# Recognition of a bacterial aldolase by a helical minibinder

The target is a probable 2-dehydro-3-deoxy-6-phosphogalactonate aldolase from Rhizobium meliloti. The site is a mostly helical surface near its C-terminus, where alanines and other nonpolar residues lie among charged and polar side chains.

Target sequence: MDRIPLPPMERPLIAILRGLKPEEAEGVVGALIETGFTAIEIPLNSPDPFRSIETAVKMAPAGCLIGAGTVLTTAQVERLADVGGRLMVSPNVEPAVIRLAATKGMVTMPGVFTPTEALAAAAAGASGLKFFPASVLGPSGITAIRAVLPGDLEIAAVGGVSEVNFADYAAIGIRSFGLGSSLYKPGMSAGDVRQRAIATLAAYDAVYGGQQ

Starting binder, 93 residues: SYMDNVLSRRERRKMNRRKSRRARRRLDKRLRKEARRTAIKARKALDRFMAASGSGSGSGSDSDRELRRFFKKARKKFRKQQRKMVKKALKED

Backbone model:
């Protein structure tokens, strides 16, 4: 099976909205899109997550990648597809989950922590790999695992990552991140999220914008 | 390395010709440390901005414009500091 590629993105950042309530979805997702985010996942351990995902899918412009995180089962992939989700993010490597999501045309980003997991996810046809938790692996751990992977495989650092350590990951060639609590926590208003997003994107551009 | 993101093509060649591998690693580490320090300062400034403005929905387009202006200035200052560090490193023996 051919790998579903990640779409081109100006800033390959995935917003992770763990704990988002459905009534918050329009405001929070709107703030992220308006500031410049083009990829958003709503973890399935959030309240009534498929309502929030459906709202996000309906409001997102063409080219935005919307979906779910904490996707553990093929049944959840089916429900994600039913609401129009196009991004499947998981904390682990379950080949059946990855393959089903890919068959449905979804971009897949399974989480990996070991060479065996990374190779298994690549073999299952993952669109990219999320190195998770990145704060525990560190840049050196990621570099070591990356050495056994195809050079063209998309790699993101997730877990304990924020704007304060973008440069450390840039140093090892990582340009893609999943951003959770540094960007969104339950209780934040849409205005709060917007201000964090503005700051985060400014910090990203400070580190990566000089590569033009 | 992070240094490759900061150096011009000409500067990278000059750095490689004139400096040991050890000296190049030291500059790279200093540039990353400055980037981290700047990001932490910017986060603290954002926290103060949000506290002073009050936590509220859609603090308004004026508030957004002010914040964007602040980070534009901060980015300019950061890039200027990086340029100074590179120039100093290329002059050191």
């Amino acid at each position: 099976m051919d790998r579903i590629p990640l779409p081109p993105m100006e800033r390959p950042l995935i917003a992770i909205l763990r704990g988002l309530k459905p009534e918050e979805a329009e405001g929070v997702v709107g703030a992220l899109i308006e500031t410049g985010f083009t990829a958003i996942e709503i973890p399935l351990n959030s309240p009534d997550p498929f309502r929030s995902i459906e709202t996000a899918v309906k409001m997102a412009p063409a080219g935005c990648l919307i979906g779910a995180g904490t996707v553990l089962t093929t049944a959840q992939v089916e429900r994600l597809a039913d609401v129009g989700g196009r991004l499947m993010v998981s904390p682990n490597v379950e080949p059946a989950v990855i393959r089903l999501a890919a068959t449905k045309g979804m971009v897949t980003m399974p989480g990996v922590f070991t060479p065996t997991e990374a190779l298994a996810a690549a073999a299952a046809g993952a669109s990219g790999l999320k190195f998770f938790p990145a704060s525990v692996l560190g840049p050196s751990g990621i570099t070591a695992i990356r050495a056994v992977l195809p050079g063209d495989l998309e790699i993101a650092a997730v877990g304990g990552v924020s704007e304060v350590n973008f440069a450390d990951y840039a140093a090892i060639g990582i340009r893609s991140f999943g951003l959770g609590s540094s960007l969104y926590k339950p209780g934040m208003s849409a205005g709060d999220v917007r201000q964090r997003a503005i700051a985060t994107l400014a910090a990203y551009d400070a580190v990566y914008g000089g590569q033009q | 390395s992070y240094m490759d993101n900061v150096l011009s093509r000409r500067e990278r060649r000059k750095m490689n010709r004139r400096k040991s591998r050890r000296a190049r690693r030291r500059l790279d580490k200093r540039l990353r440390k400055e980037a981290r320090r700047t990001a932490i300062k910017a986060r603290k400034a954002l926290d103060r901005f949000m506290a002073a403005s009050g936590s509220g929905s859609g603090s308004g387009s004026d508030s957004d414009r002010e914040l964007r202006r602040f980070f534009k200035k901060a980015r300019k200052k950061f890039r200027k500091q990086q340029r100074k560090m590179v120039k100093k490193a290329l002059k050191e023996d």

In the starting complex, binder helix 1 lays Tyr2 against the target's Ala167, Ala171 and Val207. Binder helix 3 runs from target Asp168 and Val164 toward Gln195, while helix 4 follows the target from Arg194 to Ala206. All structures and changes in binding described here are computed rather than measured.

## Design 1: Y2F, F49T and G56T

Together, Y2F, F49T and G56T are predicted to leave the binder holding the target less tightly. Binder Phe2 keeps the tyrosine's contacts. Thr49, however, loses the phenylalanine's packing against target Gln195, and loop residue 56 loses its backbone hydrogen bond to target Ser189. Either loss could contribute. The starting binder remains the best design so far.

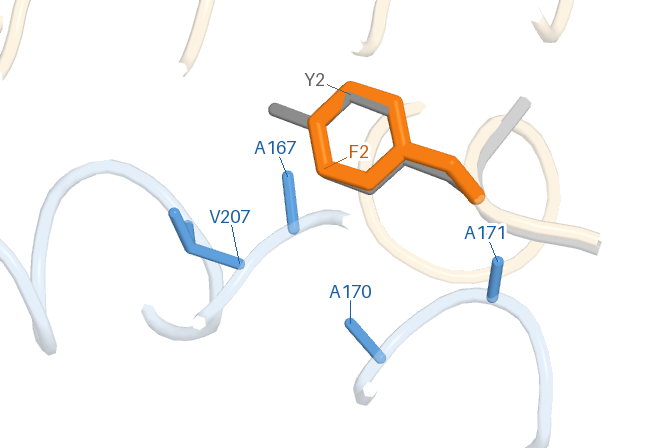
Y2F beside target Ala167, Ala171 and Val207, with the old side chain gray, the new one orange and target residues blue. In every panel, a dashed line is a polar contact in that particular model; the text counts only contacts that most of the models share.

## Design 2: Y2F, M50R and R69K

The computed effect of Y2F, M50R and R69K on binding is strongly negative. The binder can no longer be placed reliably, so its new contacts are unknown. Binder Met50 had rested against target Asp192 and Gln195, whereas Arg69 had no lasting partner. This makes M50R a plausible but unproven cause, and all three replacements are dropped.

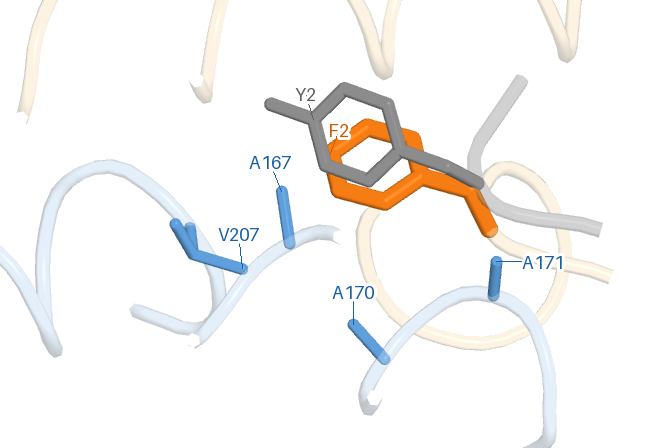
Y2F with target Ala167, Ala170, Ala171 and Val207.

## Design 3: R43Y

Swapped into the best design so far, R43Y severely impairs predicted binding. Arg43, in binder helix 3, had made a hydrogen bond to target Ser162 and a salt bridge to Glu163, despite the nearby positive charge of target Arg196. Tyrosine cannot supply that salt bridge, and no dependable binding arrangement emerges. The arginine appears to anchor the helix, and it stays.

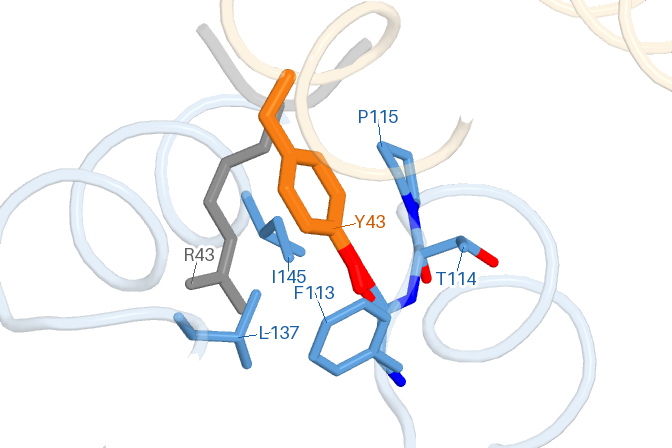
R43Y, with the old binder laid onto the new pose, near target Phe113, Pro115, Leu137 and Ile145.

## Design 4: N16D, T38F, R65E and F78L

Adding N16D, T38F, R65E and F78L is expected to make binding weaker. Binder Phe38 gains packing against target Ala203 and Ala206, while Leu78 only grazes Ala206, where Phe78 had rested. Binder positions 16 and 65 make the protein less positive without engaging the target. No single cause can be separated out, and the set is discarded.

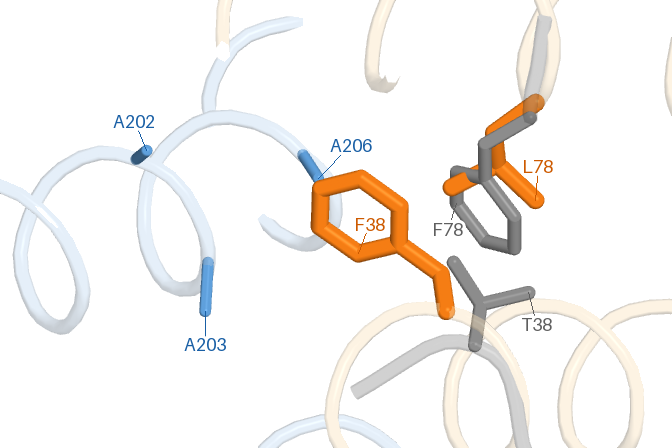
T38F and F78L near target Ala202, Ala203 and Ala206.

## Design 5: M15Y, F49R and M50S

The variant with M15Y, F49R and M50S is modelled as better able to bind the target. In binder helix 3, Ser50 exchanges methionine's packing for a hydrogen bond to target Gln195, and Arg49 gives up contact with that glutamine. Binder position 15 has no steady partner before or after. Elsewhere, binder Arg36 gains a salt bridge to target Asp168. Polar side chains may suit this polar end of the site, although the replacements share the credit. All three are carried forward.

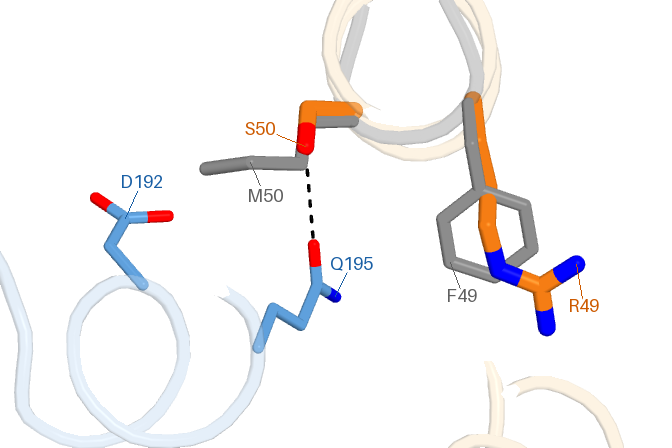
M50S and F49R beside target Asp192 and Gln195.

## Design 6: R49H

With R49H, predicted binding gets worse. Binder Arg49 had no stable contact, and His49 merely brushes target Gln195. Farther away, binder Arg79 loses a hydrogen bond to the backbone of target Ala206, while binder Asn5 gains contact with target Gln211. The local contacts do not explain the decline. Arg49 is retained.

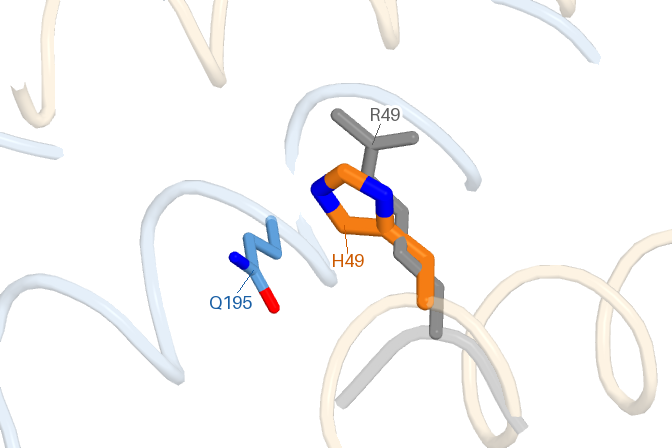
R49H next to target Gln195.

## Design 7: N5F

N5F is predicted to leave the binder gripping the target more tightly. In binder helix 1, Asn5 had made a backbone hydrogen bond to target Gln211. Phe5 instead lies against target Ala170 and Tyr208. A methyl group and an aromatic ring are natural partners for phenylalanine, so added nonpolar packing probably explains the gain. This becomes the best design so far.

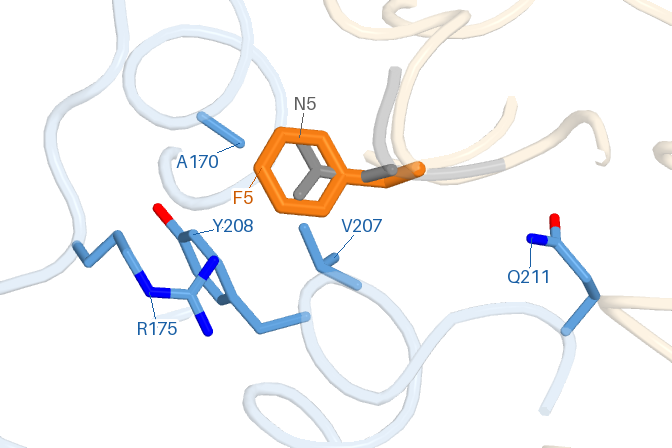
N5F among target Ala170, Tyr208 and Gln211.

## Design 8: F5R, K29R, K33R and S50M

The modelled effect of F5R, K29R, K33R and S50M on binding is roughly neutral. Binder Arg5 preserves packing with target Ala170 and Tyr208 and adds hydrogen bonds to Gln211 and the Ala170 backbone, but approaches the like charge of target Arg175. Binder Met50 trades serine's hydrogen bond for its original packing, and positions 29 and 33 remain unengaged. Gains and costs may cancel, and nothing is adopted.

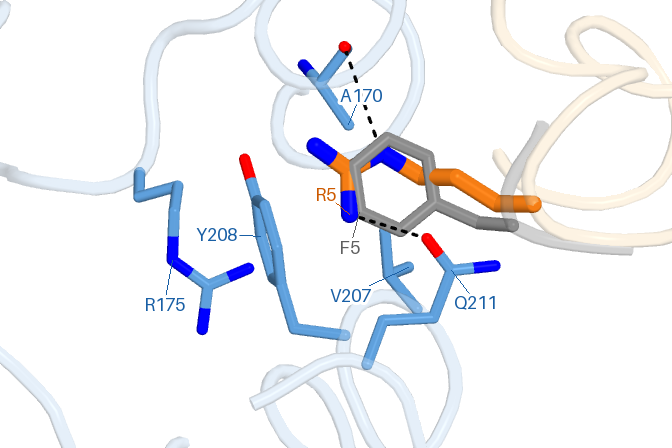
F5R with target Ala170, Arg175, Tyr208 and Gln211.

## Design 9: F5R, R49H, S50M and R69K

Introduced into the best design so far, F5R, R49H, S50M and R69K scarcely alter predicted binding. Binder Arg5 again meets target Tyr208 near Arg175, now hydrogen bonding to the backbones of Val207 and Tyr208. Binder Met50 covers target Asp192 and Gln195, His49 skims that glutamine, and Lys69 finds no partner. Since R49H alone was unfavorable, the other replacements may compensate for it. None is kept.

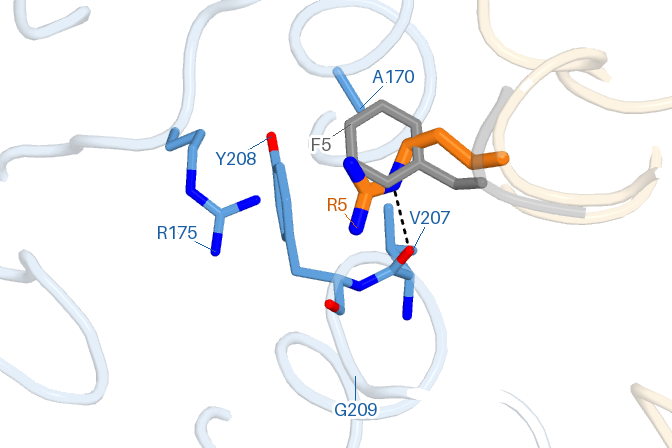
F5R near target Arg175, Val207 and Tyr208.

## Design 10: Y2I, V6H and R75V

Adding Y2I, V6H and R75V is expected to weaken binding. Binder Ile2 reaches only target Ala167, losing Ala171 and Val207, which suggests that a branched side chain cannot span this patch as a ring does. Binder His6 makes only glancing contact. In helix 4, Val75 extends its position's packing from target Ala206 to Ala202 and Gln212, but the combination is set aside.

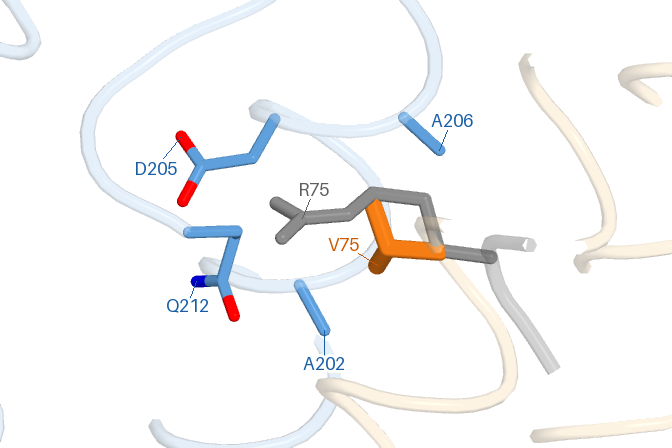
R75V beside target Ala202, Asp205, Ala206 and Gln212.

## Design 11: F5N, Y15M and S50M

The variant with F5N, Y15M and S50M is computed to be less able to bind. All three restore starting residues. Binder Asn5 only grazes target Ala170 and loses Tyr208, Met50 resumes packing in place of a hydrogen bond, and Met15 stays clear of the target. The result fits a need for packing at position 5 without isolating it. The reversions are dropped.

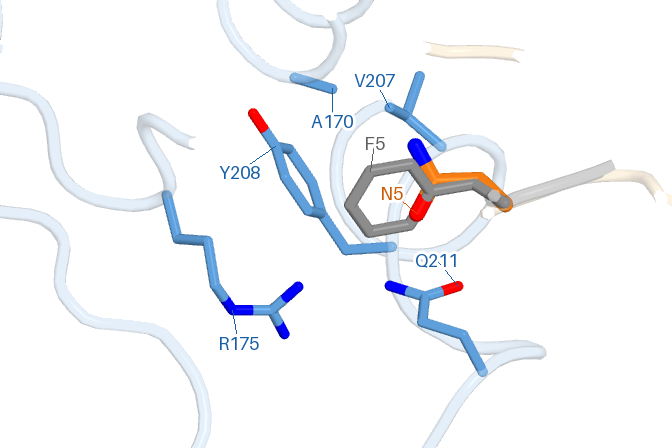
F5N among target Ala170, Val207, Tyr208 and Gln211.

## Design 12: Y2F, D4N and F5N

With Y2F, D4N and F5N, modelled binding gets slightly worse. Binder Phe2 preserves the tyrosine's packing, and position 4 has no regular contact in either form. Binder Asn5 forms a hydrogen bond to the backbone of target Val207, perhaps an incomplete substitute for packing against Ala170 and Tyr208. The best design so far is unchanged.

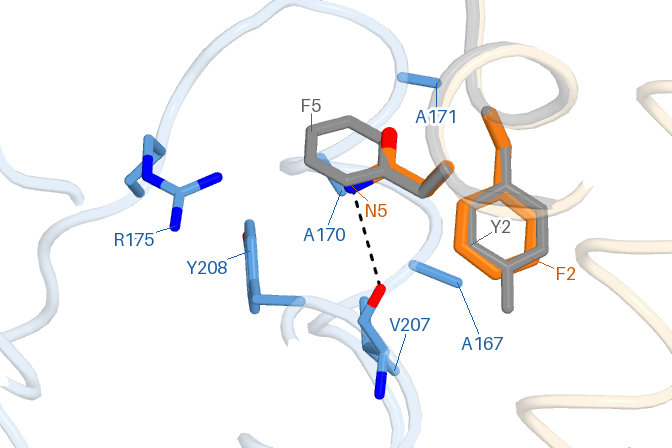
Y2F and F5N with target Ala167, Ala170, Ala171, Val207 and Tyr208.

## Design 13: M3L, V6L, R10E and L90N

M3L, V6L, R10E and L90N are predicted to leave the binder holding the target about as tightly. None of these positions, spread over binder helices 1, 2 and 4, touches the target consistently before or after. That probably explains why even a charge reversal is tolerated, although some contacts shift elsewhere. The replacements are not carried forward.

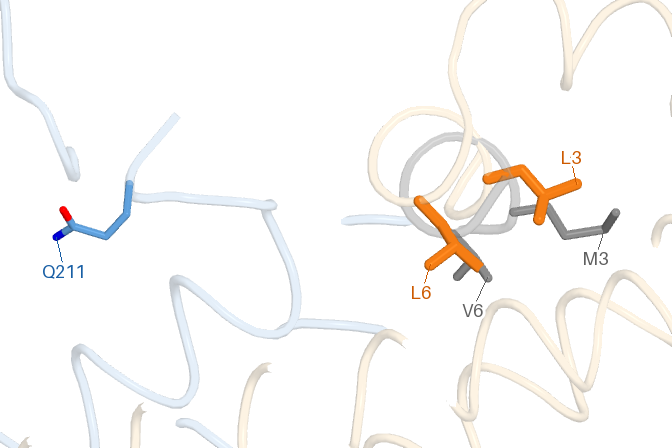
V6L and M3L with target Gln211.

## Design 14: F5R, Y15M, S50M and F78L

The computed effect of F5R, Y15M, S50M and F78L on binding is positive. Binder Arg5 keeps contact with target Tyr208, loses Ala170 and sits near Arg175. Binder Met50 returns to target Asp192 and Gln195, and position 15 remains unengaged. Binder Leu78 lets go of target Ala206, while neighboring Arg79 regains a hydrogen bond to that alanine's backbone.

These contacts do not clearly explain the gain. F5R and S50M also appeared in two neutral designs, and Y15M and F78L in unfavorable ones, so the benefit belongs to the combination. All four are kept.

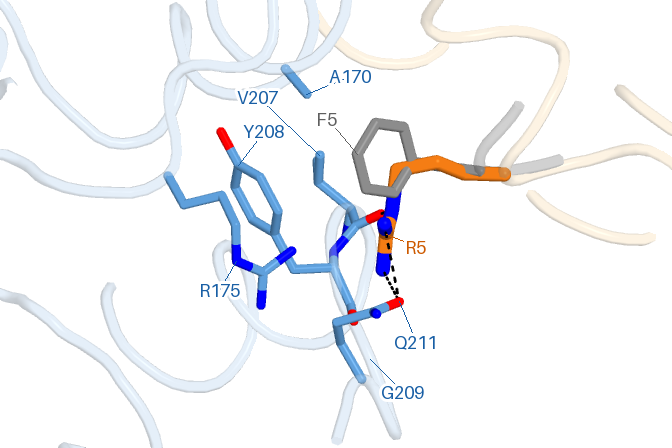
F5R beside target Ala170, Arg175 and Tyr208.

## The resulting binder

Design 14 is the best overall, with a confidently modelled interface and far better predicted binding than the start. Its net replacements are N5R, F49R and F78L.

Final sequence: SYMDRVLSRRERRKMNRRKSRRARRRLDKRLRKEARRTAIKARKALDRRMAASGSGSGSGSDSDRELRRFFKKARKKLRKQQRKMVKKALKED

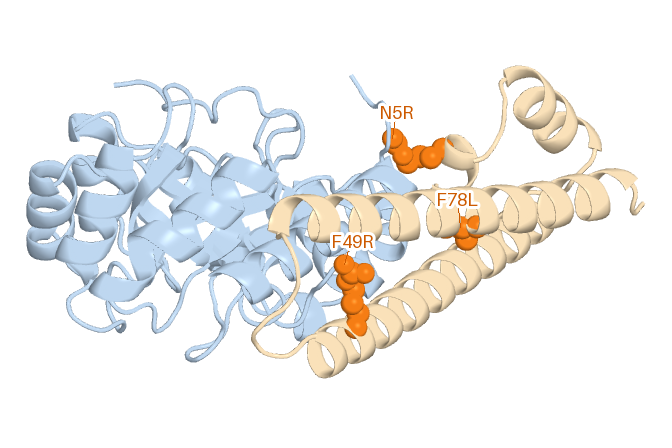
The whole final complex, with the target pale blue, the binder pale orange and side chains that differ from the start as orange spheres.

## What this target wants from a binder

The predictions favor charged anchors set around nonpolar packing. The clearest anchor is binder Arg43, paired with target Ser162 and Glu163. In the final model, binder Arg32, Asp47 and Asp64 also form salt bridges with target Asp168, Arg196 and Arg194, respectively, while binder Ile40, Leu46, Leu67 and Phe71 supply packing. These supporting positions were never varied.

In binder helix 1, the models favor an aromatic ring at position 2 and a side chain at position 5 large enough to lie against target Tyr208: phenylalanine or, in suitable company, arginine. Binder position 49 prefers arginine to histidine, and position 50 can meet target Gln195 with either serine or methionine.

The predictions argue most directly against tyrosine at binder position 43. Arginine at 50 and isoleucine at 2 also merit caution, although each was tried only alongside other replacements.